The nanobody covers a patch of an ABM domain-containing protein from Sordariomycetes fungi, where a helical region runs through a loop into a strand. The surface mixes hydrophobic side chains with acidic and basic ones.

Target sequence: MSASKPELAFQVTIHLAPEDVDKFLEISRPAFERIKSEPGLTFFELYRSPEDPGALSWSEKWTESIEYILQEHVNKDYMKEYLAATEPMFTKPREVKFLNPIGPPFYYQKA

Starting nanobody: QVQLQESGGGLVQAGGSLRLSCAASGNDKSFDLMGWYRQAPGKEREFVAAITWDGETVYADSVKGRFTISRDNAKNTVYLQMNSLKPEDTAVYYCASMSFAYWGQGTQVTVSS

Predicted starting complex, target first:
Amino acid sequence: MSASKPELAFQVTIHLAPEDVDKFLEISRPAFERIKSEPGLTFFELYRSPEDPGALSWSEKWTESIEYILQEHVNKDYMKEYLAATEPMFTKPREVKFLNPIGPPFYYQKA
Amino acid sequence: QVQLQESGGGLVQAGGSLRLSCAASGNDKSFDLMGWYRQAPGKEREFVAAITWDGETVYADSVKGRFTISRDNAKNTVYLQMNSLKPEDTAVYYCASMSFAYWGQGTQVTVSS
């Protein structure tokens, strides 16, 4: 029997002026709430860098392909609004890595 | 704002090659993830290839091994080298900034049999 649908993970780091971090979180919150309703999204977590107060990173996992993300997801209205509102705040280009989860036993989340 | 201008389209025989260029101007922070899409008559626009700022690439299955996306960050320019072209590749090709959802006006590629 064929394997299940491919899983995609990607990791993003953005760079802001340190004083803009709270504003970024406020502006981006509607997109973070809306993305939870996407049937393909299975994980999302946003992180701060302890060494660089202007750097934020996050991980996303999807049951959709990279092609879906680049063709469909980023062009949804709420994603366009999020990108337009937040990208002017970046101090340098976003860093993106596209990854495939290896799966068990290299995945664990305690309830 | 970001402005995108495609060039390099034209008419070519099947099996031939073309190289598309996309010159981007505006805020360079908007050029982190750039891509190419295409739209054939009567079809929805479809993803072709994308490239990150640091050179990671992604391709649609239909073009893997035949098309190569590249970029020159000093010139804010993205390229699509299209080899072994097939009539099915006939479309208007669009350059896009994925992070702002900006699109160029498109360049026509026609592949004759």

Numbering is sequential along each chain, not by an antibody scheme. All structures and binding outcomes here are a model's predictions rather than measurements.

At the start, CDR1 lies along the target's loop from Phe90 to Arg94, and CDR2 reaches the strand at Lys97 and Phe98. CDR3 and the framework meet the helices, around the target's Glu87 and Leu70 respectively. Each mutant is made from the best design so far, the incumbent, and compared with it.

The first mutant combines Asp54→Glu and Glu56→Gln in CDR2, and it ranks higher. Position 54 gives up a salt bridge with the target's Lys97 and sits near the like-charged Glu95, which hardly suggests a gain. Position 56, however, moves from resting against Lys97 to contacting the target's Phe98 and hydrogen bonding to its backbone. An amide suits exposed strand backbone, so Gln56 is the likelier contributor. Both changes enter the incumbent.

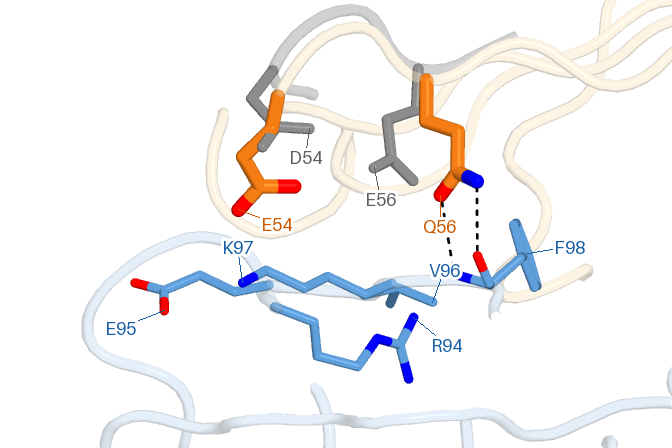
Asp54→Glu and Glu56→Gln beside target residues Arg94 to Phe98, with old side chains gray, new ones orange and the target's residues blue. Only one of the repeated predictions is pictured each time, with dashes for its possible hydrogen bonds; the discussion ignores those that don't recur across predictions.

With Asp28→Tyr and Asp32→Asn in CDR1, predicted binding is reduced. Position 28 only grazes the target's Pro93 either way. Asn32 hydrogen bonds to the backbone of the target's Arg94 and Val96, but being neutral, it cannot keep the aspartate's salt bridge with Arg94. The new bonds may not repay that loss.

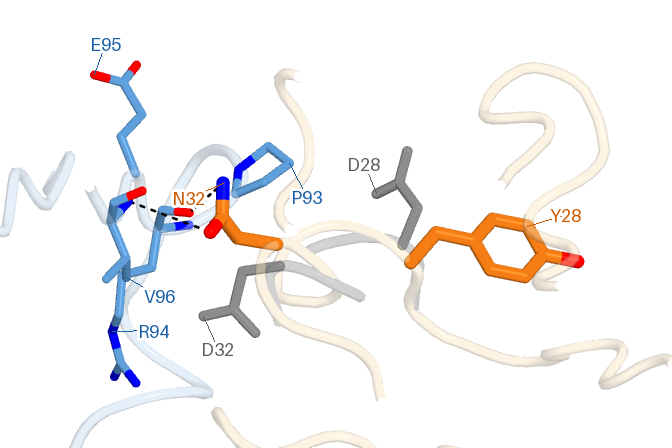
Asp28→Tyr and Asp32→Asn with target residues Pro93 to Val96.

Asp28→Ser in CDR1, together with Tyr102→Ile in CDR3, leaves predicted binding essentially unchanged. Ser28 still just brushes the target's Pro93, and Ile102 loses the tyrosine's marginal contact with Glu87. Both positions appear peripheral, and the incumbent stays.

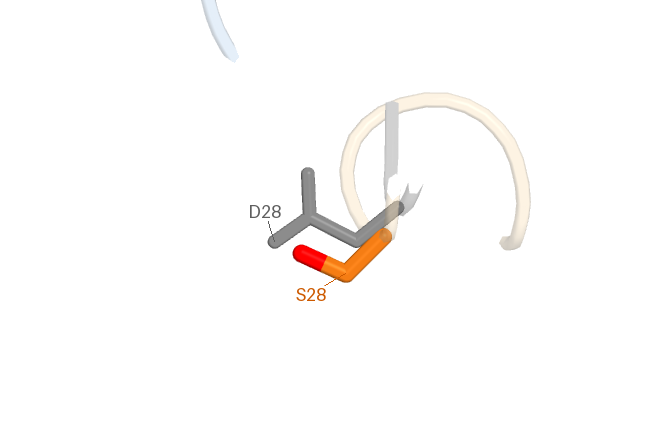
Asp28→Ser, with no target residue near enough to be drawn.

The pairing of Asp32→Phe in CDR1 and Val58→Ala in CDR2 is strongly disfavored by the calculation. Phe32 lies against the target's Arg94 and Val96 but offers no counter-charge. Ala58 touches the target's Glu67 and Leu70, losing the valine's hydrophobic contacts with Ile66 and Phe98. Either loss could account for the drop.

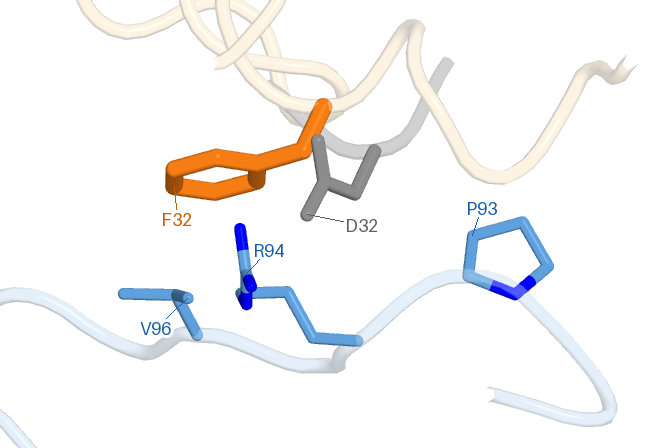
Asp32→Phe with the target's Pro93, Arg94 and Val96.

Leu33→Arg in CDR1 with Trp53→Asp in CDR2 ranks far lower. In the incumbent, Leu33 rests on the target's Phe98 and Trp53 on Pro93. The model cannot place this mutant reliably, so its contacts are unknown, but putting charges against nonpolar rings is a plausible cause.

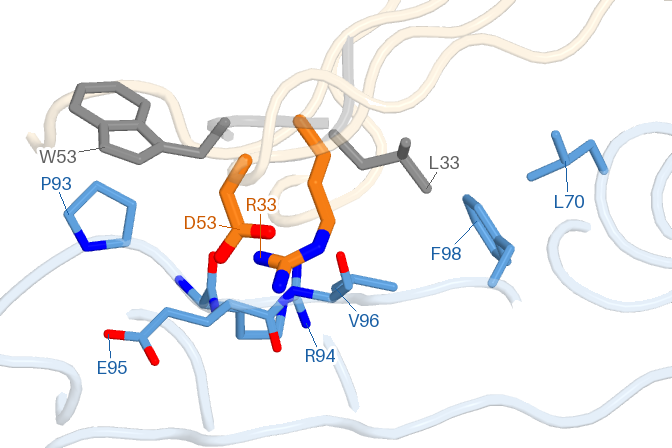
Leu33→Arg and Trp53→Asp, laid onto the earlier design's pose, near the target's Leu70, Pro93, Arg94 and Phe98.

Introducing Ser30→Trp and Asp32→Trp into CDR1 is computed to be unfavorable. Trp30 covers the target's Glu87 and Pro88, where serine only skimmed Glu87, and Trp32 leans on Arg94 and Val96. Again the salt bridge disappears, and the nanobody's Lys29 and Trp53 lose contacts with the target's loop. Added bulk seems a poor substitute for a matched charge.

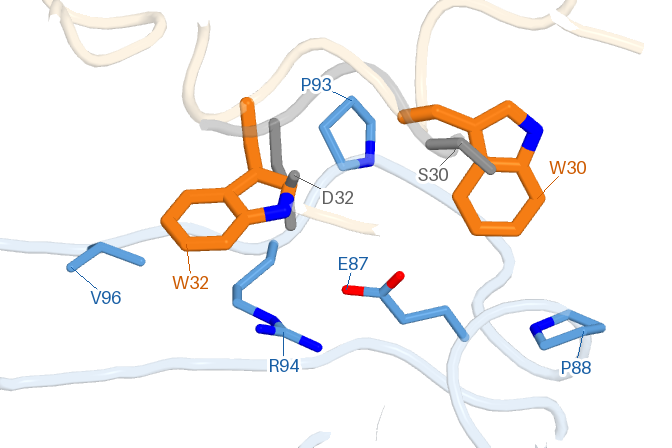
Ser30→Trp and Asp32→Trp with the target's Glu87, Pro88, Arg94 and Val96.

Lys29→Arg in CDR1 plus Ser99→Gly in CDR3 ranks level with the incumbent and is not kept. Arg29 leaves the lysine's place along the target's Phe90, Thr91 and Lys92 and merely grazes Glu87. Position 99 makes only faint contacts before and after. The result suggests that the contacts of Lys29 are dispensable.

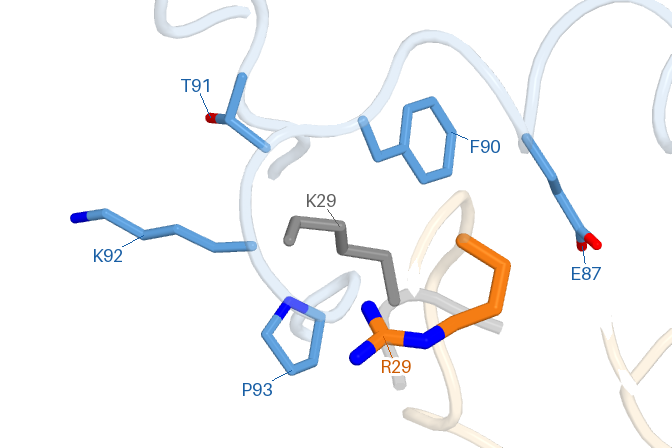
Lys29→Arg with the target's Glu87 and Phe90 to Pro93.

Lys29→Asn alone makes no appreciable difference to predicted affinity. The shorter, neutral side chain still touches the target's Phe90 and Lys92, and the residue hydrogen bonds to the Phe90 backbone. A positive charge appears unnecessary here, though the incumbent retains lysine.

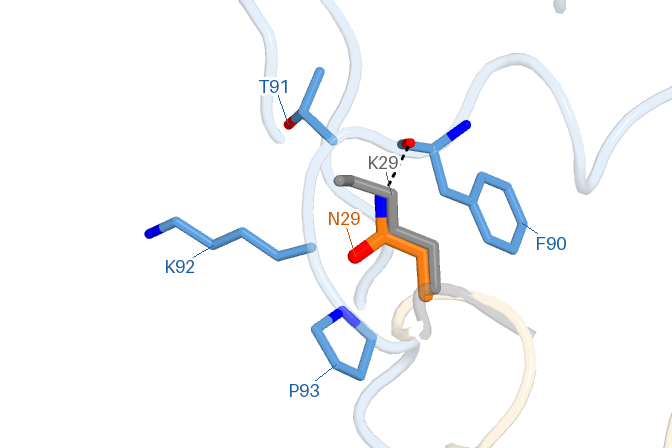
Lys29→Asn with target residues Phe90 to Pro93.

When CDR3 takes Met98→Val and Ser99→Leu, predicted binding is improved. Val98 makes only light contact with the target's Leu70, on which methionine rested. Leu99, though, settles against the target's Val74 and Arg94, where serine scarcely reached anything. Leucine can lie along the aliphatic stem of an arginine, so better filling may explain the gain, although neither change is tested alone. Both are carried forward.

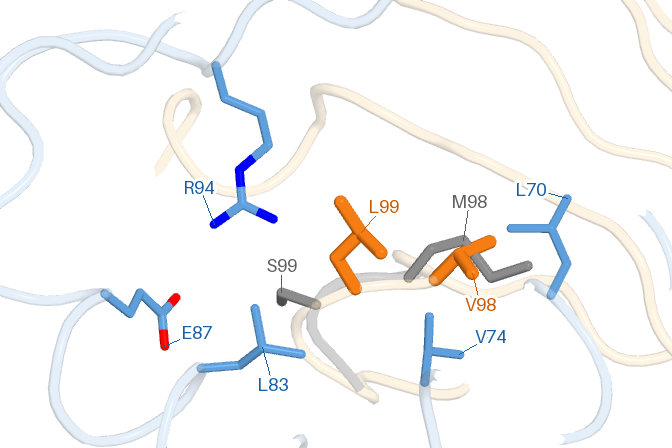
Met98→Val and Ser99→Leu with the target's Leu70, Val74, Leu83 and Arg94.

Phe100→Ser, a single change in CDR3, is favored by the calculation. The phenyl ring lay against the target's Glu87, Phe90 and Arg94, whereas serine hydrogen bonds to Glu87. A carboxylate is probably better served by a hydroxyl than by a nonpolar ring, even at the price of contact area. Elsewhere, the nanobody's Lys29 gains a hydrogen bond to the target's Pro88 backbone, while Tyr102 loses one to Glu87. This mutant becomes the incumbent.

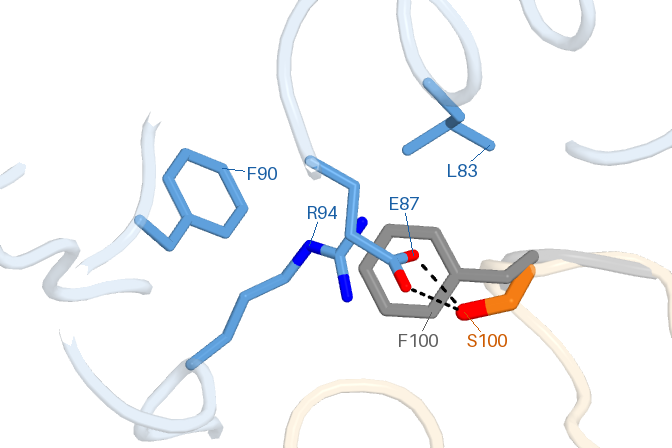
Phe100→Ser with the target's Leu83, Glu87, Phe90 and Arg94.

Predicted affinity is lower with Tyr59→His in CDR2 and Leu99→Ile in CDR3. His59 grazes the target's Glu67, where tyrosine made no lasting contact, and Ile99 keeps Arg94 while adding Leu83. Lys29 in the nanobody loses its bond to Pro88, but the contacts offer no clear explanation.

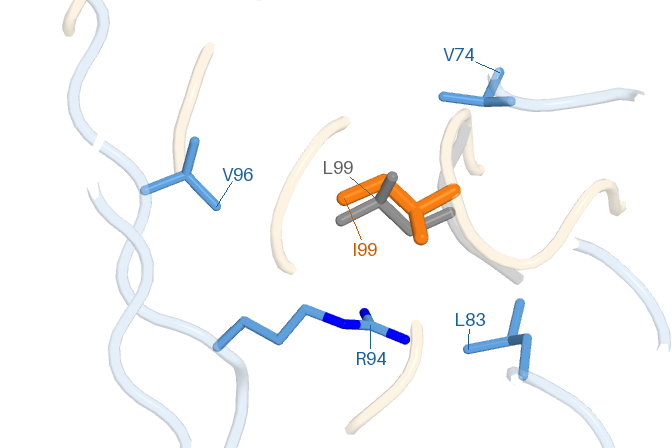
Leu99→Ile with the target's Val74, Leu83, Arg94 and Val96.

Ser30→His in CDR1 and Tyr59→Ala in CDR2 leave the ranking about where it was. Ser30 by now hydrogen bonds to the target's Glu87, and histidine preserves that bond while adding some packing. Position 59 stays clear of the target. Another hydrogen-bonding residue seems to serve equally well at 30, and neither change is kept.

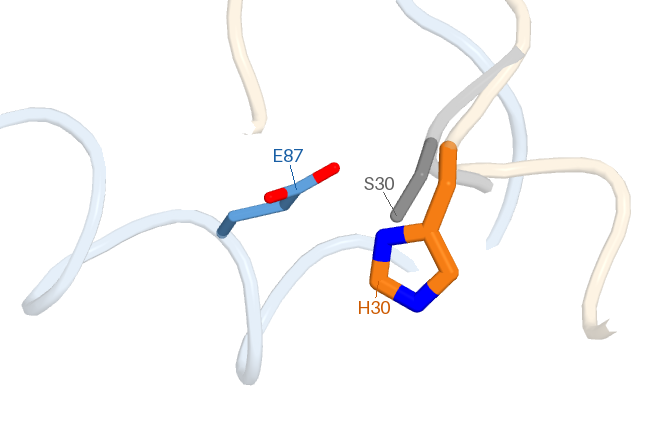
Ser30→His with the target's Glu87.

Lys29→Asn, tried on the current incumbent, is again computed to be neutral. Asparagine retains the hydrogen bond to the target's Phe90 backbone and the contact with Lys92, but not the bond to Pro88. That bond therefore seems to be worth little.

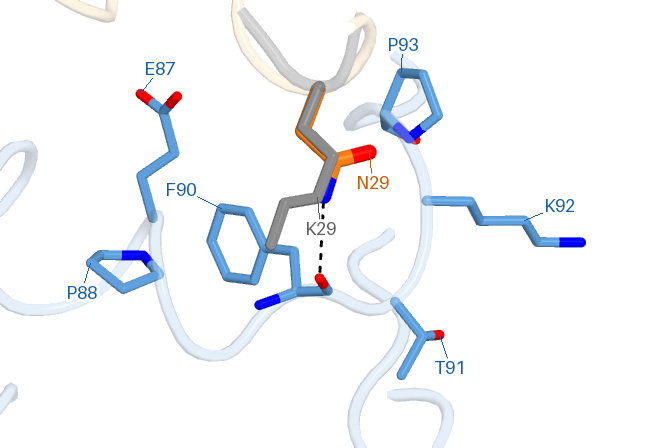
Lys29→Asn with the target's Glu87, Pro88, Phe90 and Lys92.

A mutant carrying Ser30→Gln in CDR1 and Gln56→Leu in CDR2 ranks much lower. Gln30 maintains the hydrogen bond to the target's Glu87. Leu56 has no polar group to offer the target's Phe98 backbone and loses steady contact altogether. This points to position 56 and agrees with the earlier gain when glutamine arrived, although both comparisons involve a second change.

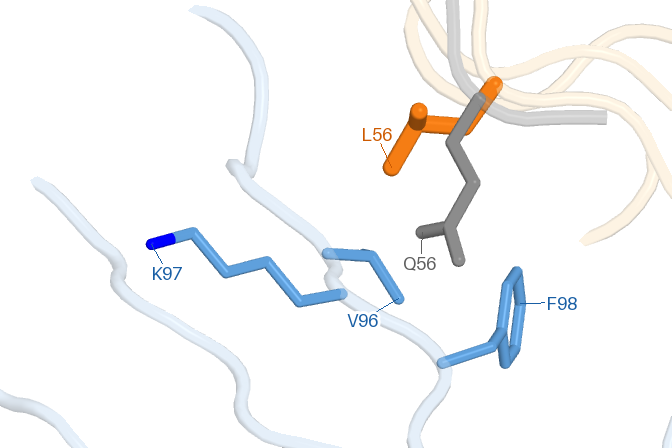
Gln56→Leu with the target's Val96, Lys97 and Phe98.

Combining Lys29→Asn in CDR1 with Val98→Ile in CDR3 leaves predicted binding much the same. Asn29 behaves as before, and Ile98, like valine, only skims the target's Leu70 and Val74. The extra carbon apparently finds nothing useful to fill, so the incumbent stands.

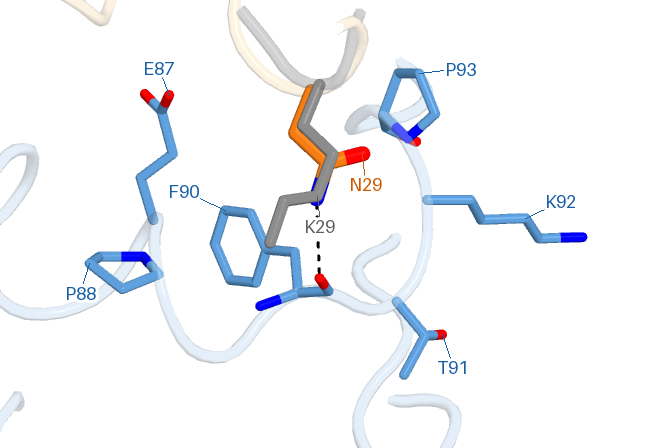
Lys29→Asn beside the target's Pro88, Phe90 and Lys92.

Lys29→Trp with Asp32→Tyr, both in CDR1, is computed to be highly unfavorable. Trp29 rests on the target's Lys92 and Pro93 without the lysine's backbone hydrogen bonds. Tyr32 bonds to the target's Val96 backbone but forfeits both the salt bridge and the backbone bond to Arg94. Every replacement of Asp32 has accompanied a drop, which implicates its charge even though it is never changed alone.

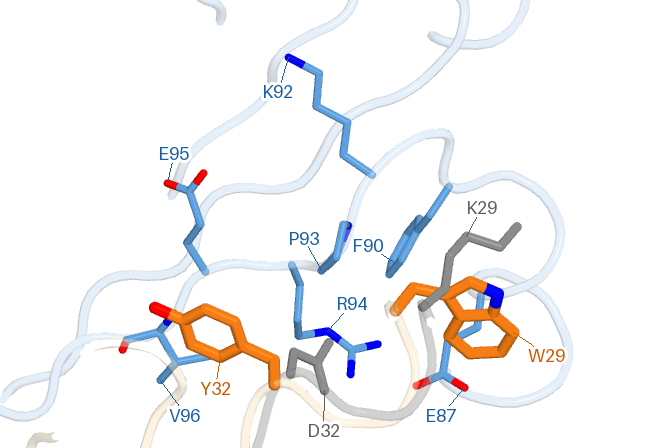
Lys29→Trp and Asp32→Tyr with the target's Phe90, Lys92, Pro93, Arg94 and Val96.

With Ala50→Met and Thr52→Trp in CDR2, predicted binding is sharply reduced. Met50 presses on the target's Leu70, which alanine hardly reached, and Trp52 contacts Val96 and Phe98 as threonine did. Meanwhile, the nanobody's Phe47 loses Leu70, and Leu33 and Val58 lose Phe98. The larger side chains probably displace neighbors that already fit this hydrophobic patch.

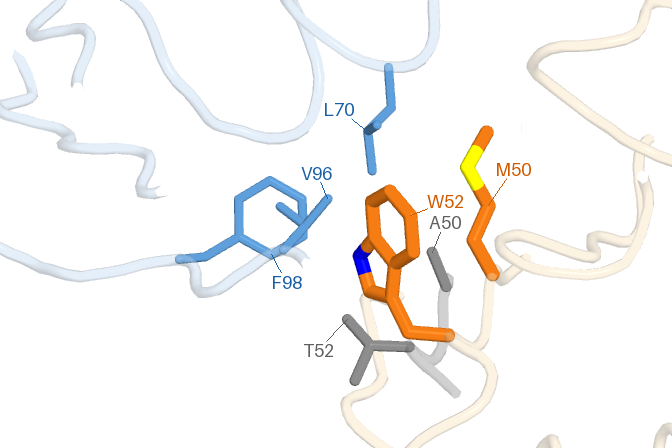
Ala50→Met and Thr52→Trp with the target's Leu70, Val96 and Phe98.

The best design overall is thus the incumbent carrying Asp54→Glu, Glu56→Gln, Met98→Val, Ser99→Leu and Phe100→Ser. It ranks far higher than the starting nanobody, and the model is confident of its interface.

Final nanobody: QVQLQESGGGLVQAGGSLRLSCAASGNDKSFDLMGWYRQAPGKEREFVAAITWEGQTVYADSVKGRFTISRDNAKNTVYLQMNSLKPEDTAVYYCASVLSAYWGQGTQVTVSS

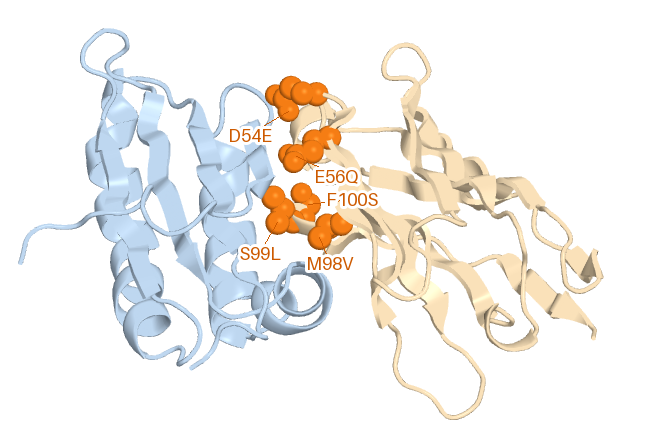
The whole final complex, with the target pale blue, the nanobody pale orange and the side chains that differ from the start as orange spheres.

Against this target, the predictions favor polar partners for its charged side chains and exposed backbone. The target's Arg94 appears best met by the nanobody's acidic Asp32, with Leu99 alongside, and the Phe98 backbone by the amide of Gln56. The target's Glu87 is suited by hydrogen-bond donors at 30 and 100, and the preference for serine over phenylalanine at 100 is the only gain traced to a single change.

On the hydrophobic surface, the predictions favor keeping the existing fit: the nanobody's Leu33, Thr52 and Val58 around the target's Phe98, and framework residues Tyr37 and Phe47 on Leu70. Position 29 accepts several polar residues, and position 28 contributes little. Judging from paired changes, the things to avoid are removing the charge at 32, making 56 nonpolar, placing charges at 33 and 53, and crowding 50 and 52 with large side chains.